Substitutions in a minibinder designed against UPF0235 protein FD168_329

The target was UPF0235 protein FD168_329, with this sequence: MAFLSSLPDGRSLLAVYVQPRASRNGLICIYDQAVKVALTSPPVDDAANKALVVFFSSFFKIPRQQVILHRGQQSRRKQVIISGLSEEVIRAKILEEIADRDAGHNT

The starting design was this minibinder: SEIERLKRLLRRYEHITDASEDRHFALIAAGDTGPAARAAYRIHRLAMARVAELSFELIRLEEEERRRKEAGQ

The two are predicted to dock like this:
Amino acid sequence: MAFLSSLPDGRSLLAVYVQPRASRNGLICIYDQAVKVALTSPPVDDAANKALVVFFSSFFKIPRQQVILHRGQQSRRKQVIISGLSEEVIRAKILEEIADRDAGHNT
Amino acid sequence: SEIERLKRLLRRYEHITDASEDRHFALIAAGDTGPAARAAYRIHRLAMARVAELSFELIRLEEEERRRKEAGQ
Repeated sequence: MAFLSSLPDGRSLLAVYVQPRASRNGLICIYDQAVKVALTSPPVDDAANKALVVFFSSFFKIPRQQVILHRGQQSRRKQVIISGLSEEVIRAKILEEIADRDAGHNT
Repeated sequence: SEIERLKRLLRRYEHITDASEDRHFALIAAGDTGPAARAAYRIHRLAMARVAELSFELIRLEEEERRRKEAGQ
């Protein structure tokens, strides 16, 4: 809930915590009111920011221009605006991915 | 402008959010779970709440400015 909010204009605001230098990209868990996302990119600057936009574009299957890094360009905690999908769909996809990850680690 | 002022304020609170979280976990790692560690976490939570409030206001102001520019055509 706190990791995802509806904006008055119909877009969604997603709170993200970036963990860089991972072995693979992926949604990890809900952490401290944010979605923790592992990225293979180096931890610094523009590379992590661009990787995050590409990640969510691919994950939600939407054009990159529908994924906007609103705040946190210099922080591990970032705000991403998603357009073109309902909050309900975004929440369901995120929670389903995290649940699948937790179940899959036993196989 | 008000948007630029808000962006500067947000950057400050974003820093406080990160720094207070780092302080909390540094104290925990050193075995200190007492008042200082709890205070650092409380500061972290308050700063996060402030960032959320200011972020919504910033988004609103940015949209108002966009609409004003469109209407001024």

All structures and effects on binding described here came from a structure prediction model and are best read as plausible guesses, since none was measured.

The first design carried Glu21Tyr, in the binder's first helix. Glu21 had formed salt bridges with the target's Arg76 and Arg77 and a hydrogen bond with its Tyr31, while lying near its like-charged Asp32. The substitution was predicted to be severely damaging, and the starting design remained the incumbent. The binder could no longer be placed reliably, probably because a bulky, neutral ring could not replace a carboxylate between two arginines.

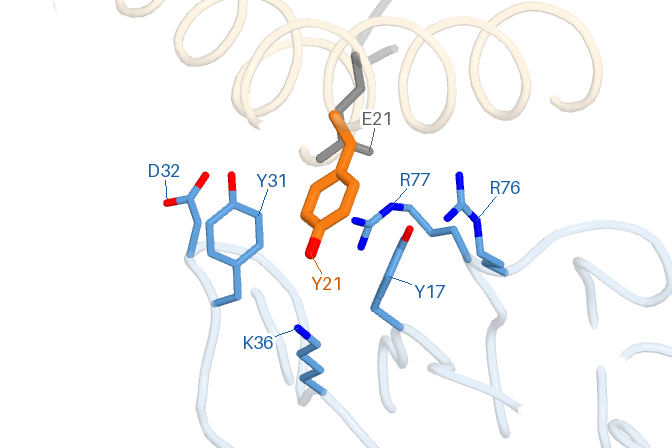
Glu21Tyr near the target's Tyr31, Asp32, Arg76 and Arg77, with the old side chain in gray, the new one in orange and target residues in blue. Throughout, dashed lines are the polar contacts of just the one model drawn; the discussion ignores those that don't recur across predictions.

Ala52Glu changed a second-helix residue that had no consistent contact with the target. It was predicted to be advantageous, and this design became the incumbent. Glu52 lay against the target's Met1. Elsewhere, the binder's Ser55 gained hydrogen bonds to the target's His70 and its Glu14 gained one to the backbone of the target's Gly72, although its Met48 left the target's Asp32. The benefit may have come from a better seating of both helices as much as from the new side chain.

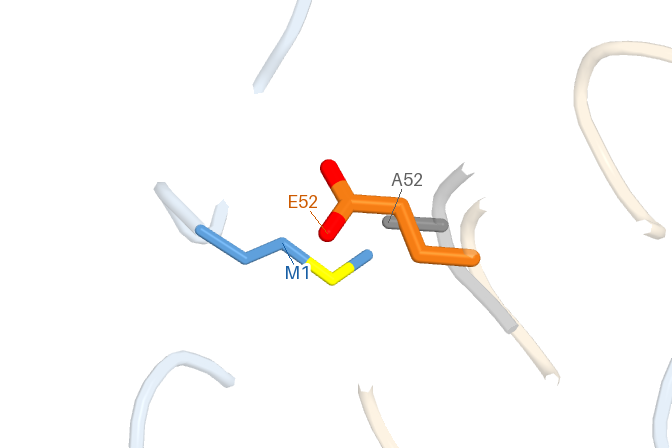
Ala52Glu beside the target's Met1.

Lys7Arg swapped one positive residue for another at a first-helix position with no lasting hold on the target. The prediction was that it would be damaging, so it was dropped. Arg7 found no partner either, and the binder's Ser55 lost a hydrogen bond to the target's His70. The contacts did not reveal why so distant a bond was affected.

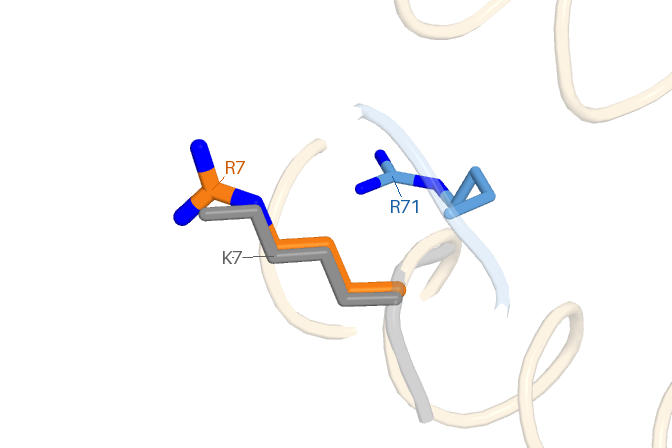
Lys7Arg with the target's Arg71.

In the second helix, Ile59 nestled against the target's Leu7, Leu13 and His70, all on strands. Ile59Phe was predicted to be highly damaging and was discarded. No dependable binding arrangement emerged. Both residues are hydrophobic, so shape was the likelier problem: this patch may have lacked room for a rigid ring.

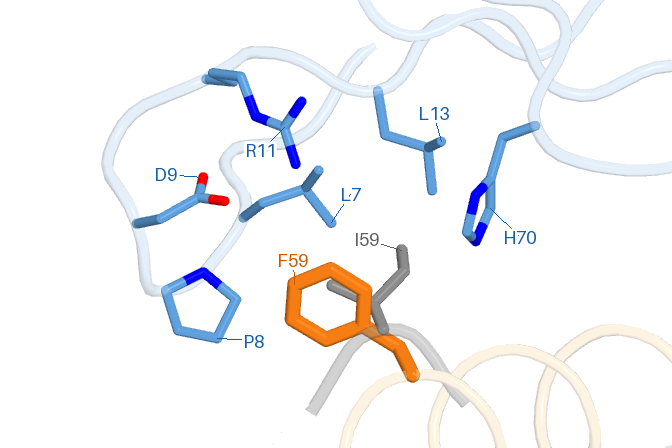
Ile59Phe among the target's Leu7, Arg11, Leu13 and His70.

The next design combined Phe25Arg + Phe56Leu. Phe25, in the first helix, had only grazed the target's Tyr31, while Phe56, in the second, had rested on its Leu7 and Leu13. Together the substitutions were predicted to be strongly advantageous, and both passed into the new incumbent. Arg25 hydrogen-bonded to the target's Tyr17 and Tyr31, despite sitting near its positive Arg76, and Leu56 just brushed its Leu13. The binder's Asp18 gained contact with the target's Ser75, while its His44 lost a hydrogen bond to the target's Asp32. New polar bonds or reduced bulk could have helped, and this design alone could not separate them.

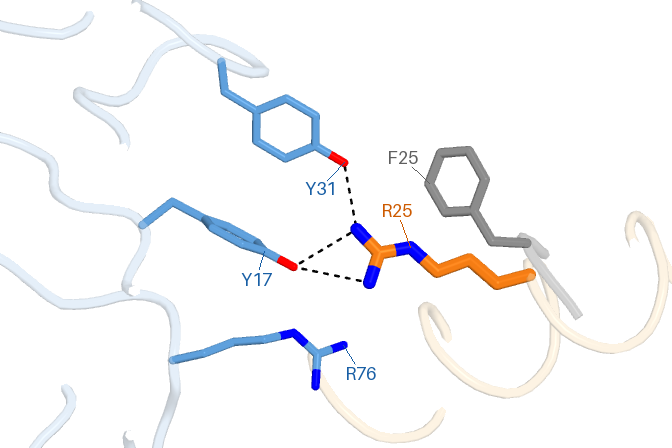
Phe25Arg with the target's Tyr17, Tyr31 and Arg76.

Met48Lys put a charge on a second-helix side chain that had leaned on the target's Arg77. This was predicted to be damaging, and methionine stayed. Lys48 still touched Arg77 and added a hydrogen bond to the target's Gln33, but it brought two positive charges together. That repulsion may have shifted the helix, since the binder's Val51 lost contact with the target's Arg71 and its Ser55 lost a hydrogen bond to the target's His70.

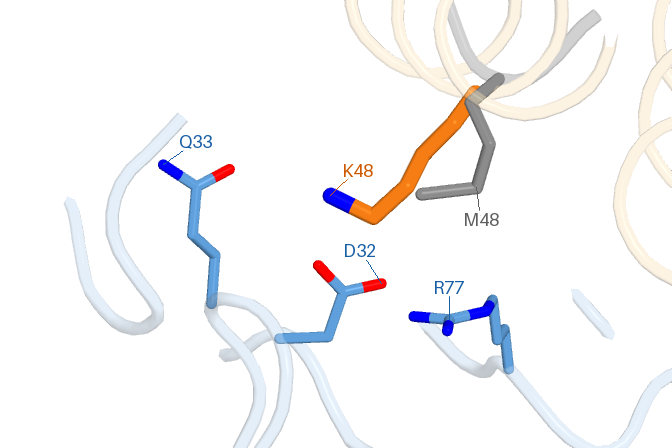
Met48Lys near the target's Asp32, Gln33 and Arg77.

Leu10Phe + Glu14Ala altered consecutive turns of the first helix. Leu10 had lain against the target's Arg71, and Glu14 had formed a salt bridge with that arginine and a hydrogen bond with the target's Gly72 backbone. Predicted to be very damaging, the pair was set aside. The model could not settle on a complex. Alanine could make neither polar bond and phenylalanine may have crowded the arginine, but their shares of the harm were unclear.

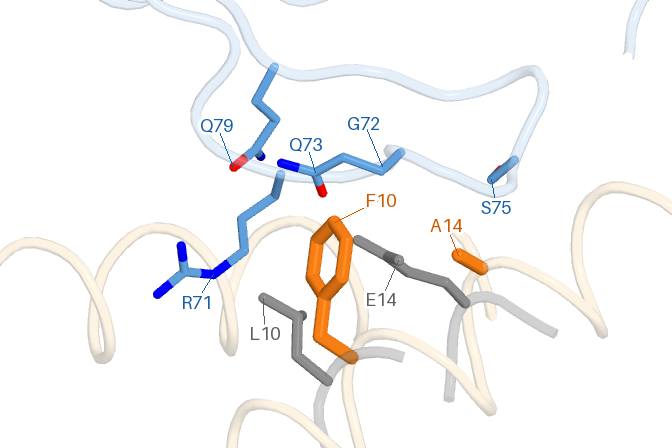
Leu10Phe + Glu14Ala around the target's Arg71, Gly72 and Ser75.

Leu56Met + Leu58Tyr replaced two leucines in the second helix. Leu56 had been in marginal contact with the target's Leu13, and Leu58 had sat against its His70. The incumbent stood, as the combination was predicted to be severely damaging. The binder's position became uncertain. A tyrosine may have been too large beside His70, though the methionine could also have contributed.

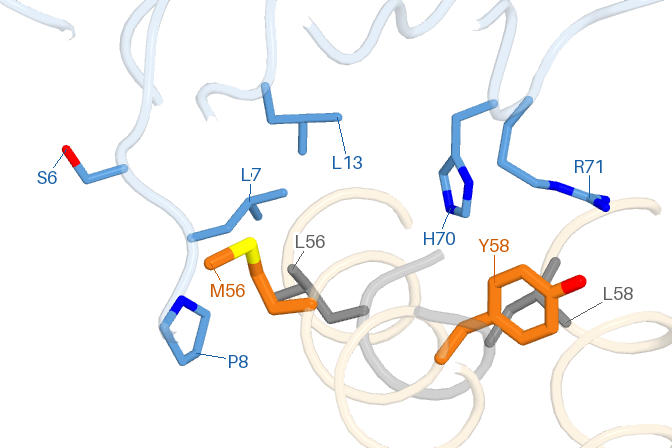
Leu56Met + Leu58Tyr with the target's Leu7, Leu13, His70 and Arg71.

Glu21Gln kept the size of the binder's glutamate but removed the charge that paired with the target's Arg76 and Arg77. It too was predicted to be highly damaging and was not kept. Gln21 hydrogen-bonded to the target's Tyr31 and Asp32, and the binder's His44 and Met48 gained contacts with the target's Asp32 and Gln33, respectively. However, the salt bridges vanished, and the binder's Glu14, Asp18 and Val51 lost contacts with the target's Gly72, Ser75 and Arg71, in that order. Because the shape had hardly changed, the negative charge appeared to be what mattered.

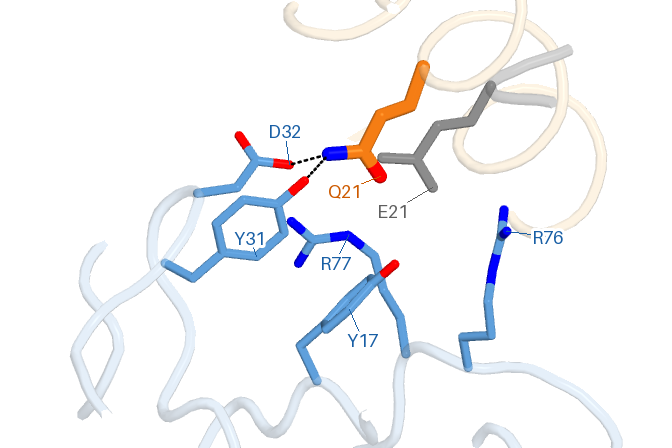
Glu21Gln among the target's Tyr31, Asp32, Arg76 and Arg77.

Val51, in the binder's second helix, made a close contact with the target's Arg71. Val51Phe was predicted to be heavily damaging, leaving the incumbent in place. The complex lost any well-defined arrangement. With the binder's Leu10 and Glu14 already gathered around that arginine, there was probably little space for a ring.

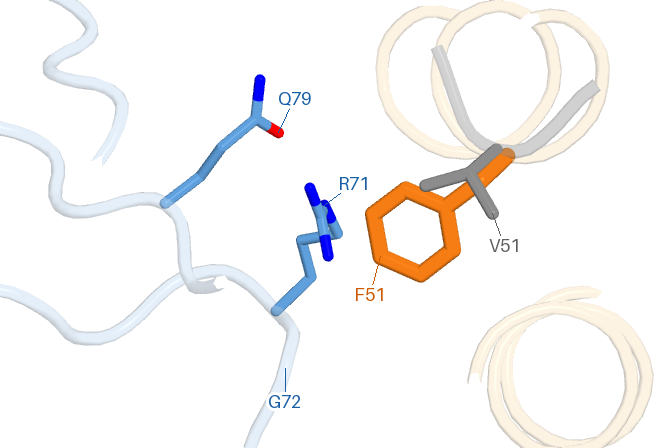
Val51Phe, laid onto the earlier design's pose, with the target's Arg71, Gly72 and Gln79.

Glu21Val placed a short, branched hydrocarbon where the binder's glutamate had bridged the target's Arg76 and Arg77. A strongly damaging effect was predicted, and the design was abandoned. No trustworthy placement was found. Valine offers arginines no countercharge and is a poor helix former, and the lost charge was the feature it shared with tyrosine and glutamine.

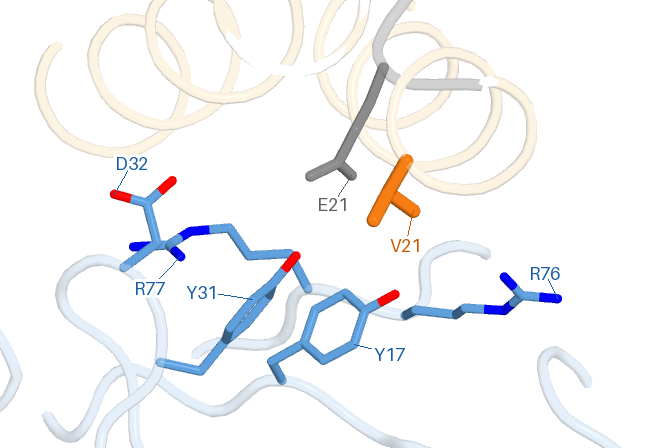
Glu21Val near the target's Asp32, Arg76 and Arg77.

Farther along the second helix, Glu62Tyr replaced a residue that only skimmed the target's His70. The substitution was predicted to be very damaging, so Glu62 was retained. Tyr62 did press more fully against His70, and the contacts gave no explanation for the decline. A closer contact was evidently no guarantee of a better prediction.

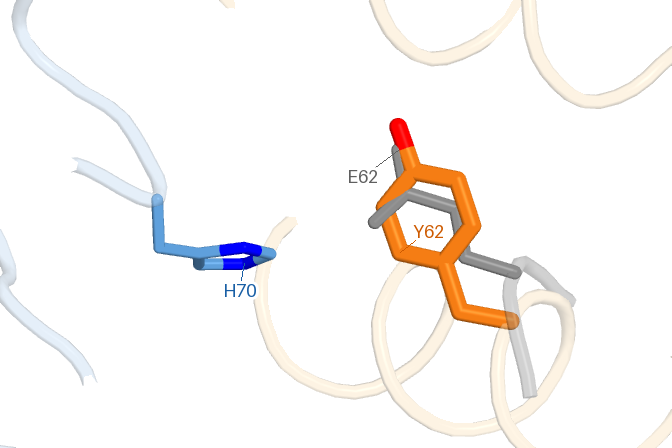
Glu62Tyr beside the target's His70.

Arg45Asn shortened and neutralized a second-helix residue that had formed a salt bridge with the target's Asp32. It was predicted to be damaging and went no further. Asn45 made no regular contact with the target. The binder's Glu14 drew closer against the target's Arg71, while its Asp18 lost some contact with the target's Ser75. Losing the charge pair was the simplest explanation.

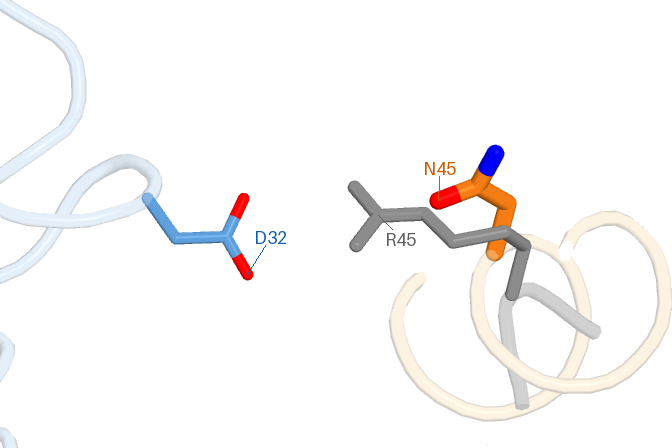
Arg45Asn with the target's Asp32.

Glu21Arg reversed the charge that the binder presented to the target's Arg76 and Arg77. The model predicted this to be severely damaging, and the incumbent was unchanged. It gave no credible bound arrangement. An arginine might in principle have paired with the target's Asp32, but repulsion from the two target arginines presumably outweighed that.

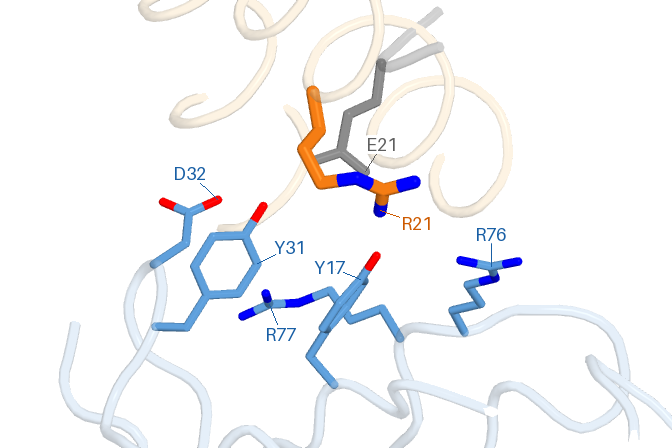
Glu21Arg among the target's Asp32, Arg76 and Arg77.

Leu10Phe was then made alone, enlarging the first-helix side chain that rested on the target's Arg71 and leaving the binder's Glu14 intact. By itself it was predicted to be highly damaging, and leucine was kept. Again the binder could not be positioned with confidence, plausibly because of crowding. This substitution was thus enough to account for the earlier double design's result, which left the effect of Glu14Ala unknown.

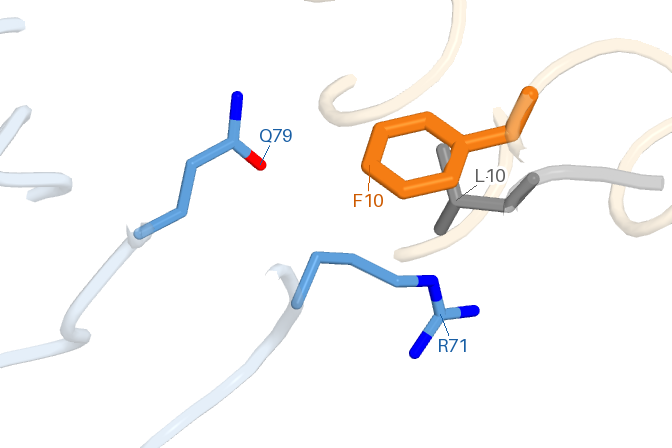
Leu10Phe next to the target's Arg71 and Gln79.

Glu21Met + Ile59Thr changed one residue in each helix. Glu21 had been paired with the target's Arg76 and Arg77, and Ile59 had contacted its Leu7, Leu13, His70 and Ile81. The two together were predicted to be gravely damaging, and neither was carried forward. The binding arrangement was left unresolved. Losing the charge at position 21 could have sufficed, so any cost of a smaller, polar threonine on the hydrophobic patch remained a conjecture.

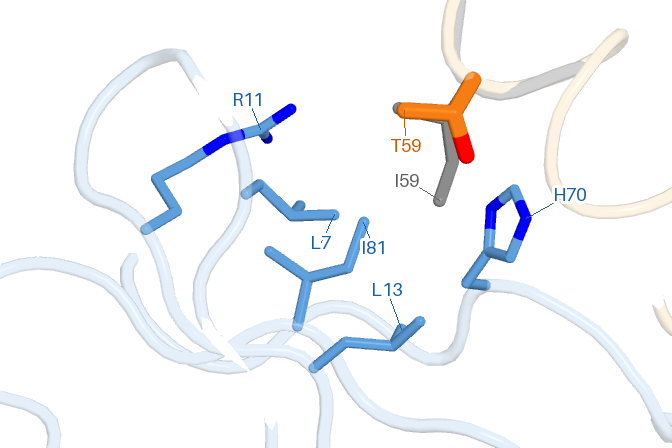
Ile59Thr, laid onto the earlier design's pose, with the target's Leu7, Leu13, His70 and Ile81.

Glu14Lys inverted the charge of the first-helix residue that bonded to the target's Arg71 side chain and Gly72 backbone. The predicted effect was strongly damaging, and Glu14 stayed. No reliable complex was obtained. Lysine would be expected to repel Arg71, and its charged amine could not accept a hydrogen bond as the carboxylate could.

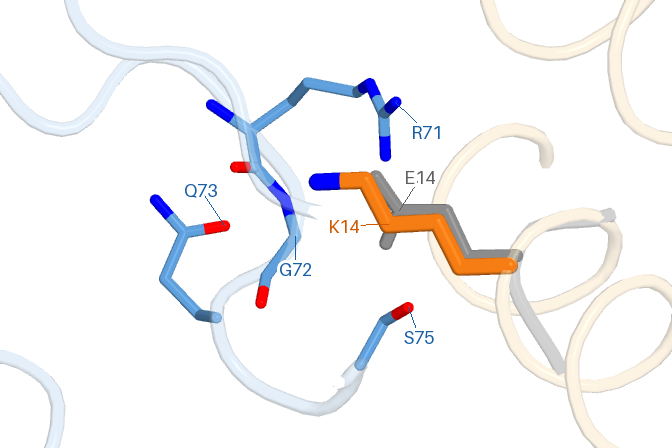
Glu14Lys, laid onto the earlier design's pose, with the target's Arg71, Gly72 and Ser75.

Arg25Phe restored the binder's original residue in place of the arginine that hydrogen-bonded to the target's Tyr17 and Tyr31. It was predicted to be tolerated, with essentially no change, and the incumbent kept Arg25. Phe25 had no persistent target contact, so those hydrogen bonds seemed to add little overall, perhaps being offset by repulsion from the target's Arg76. Since this design still carried Leu56, the earlier large gain was probably due mainly to Phe56Leu. The smaller side chain may have let the helix sit more comfortably on the target's strands.

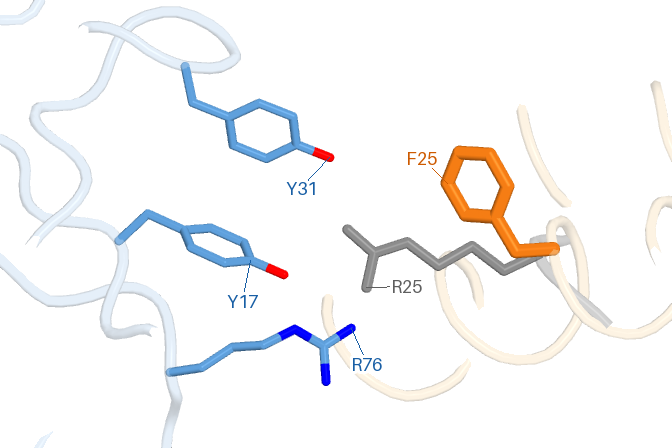
Arg25Phe with the target's Tyr17, Tyr31 and Arg76.

Thr17Ser removed a methyl group from a first-helix residue with no stable target contact. It was predicted to be advantageous, and the design took over as incumbent. Ser17 made only glancing contact with the target's Arg77, too little to explain the gain. Removing a branch close to the backbone may have eased local packing.

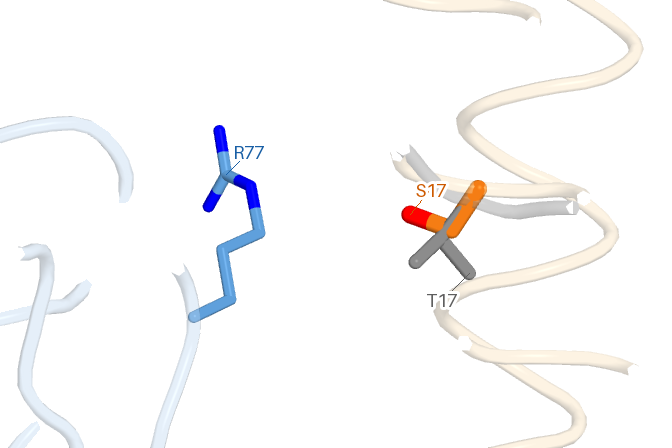
Thr17Ser beside the target's Arg77.

That design was the best overall. It carried Thr17Ser + Phe25Arg + Ala52Glu + Phe56Leu, had a confidently modelled interface and was predicted to be far better than the starting design.

Its sequence was: SEIERLKRLLRRYEHISDASEDRHRALIAAGDTGPAARAAYRIHRLAMARVEELSLELIRLEEEERRRKEAGQ

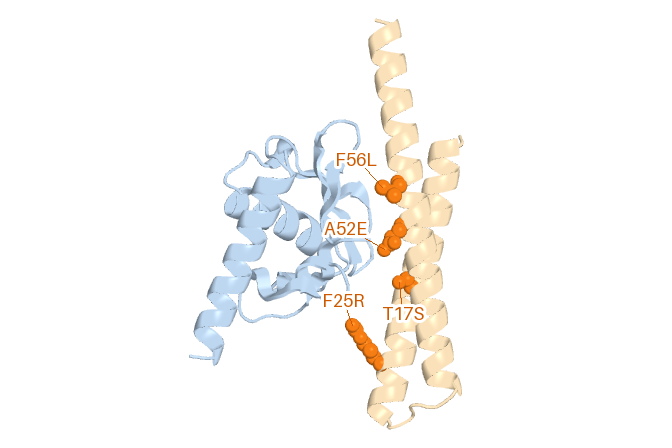
The final complex, with the target in pale blue, the binder in pale orange and the side chains that differ from the start as orange spheres.

The predictions favored a binder whose first helix offered acidic side chains to the target's arginines. Glu21, paired with the target's Arg76 and Arg77, was the clearest case, since every design that replaced it fared far worse. Glu14 served the target's Arg71 and Gly72 in a similar way. The binder's Asp18 and Asp22 also engaged the target's Ser75 and Arg76 loop, although neither was varied.

Around the target's strands, the predictions favored nonpolar side chains of modest size: binder Leu10 and Val51 against Arg71, Met48 against Arg77, Leu58 against His70, and Ile59 on the patch formed by Leu7, Leu13 and His70. The binder's Ser55 added hydrogen bonds to the target's His70 and Gln79. Also preferred in the binder were leucine over phenylalanine at 56, serine at 17, glutamate at 52 and arginine at 45, even though the salt bridge from Arg45 was not evident in the final model. Position 25 accepted either arginine or phenylalanine.

The predictions argued against neutralizing binder position 21, placing positive charge at 14, 21 or 48, and introducing aromatic rings at 10, 51, 59 or 62, and possibly 58. On this target, matching charges and avoiding excess bulk appeared to count for more than adding contacts.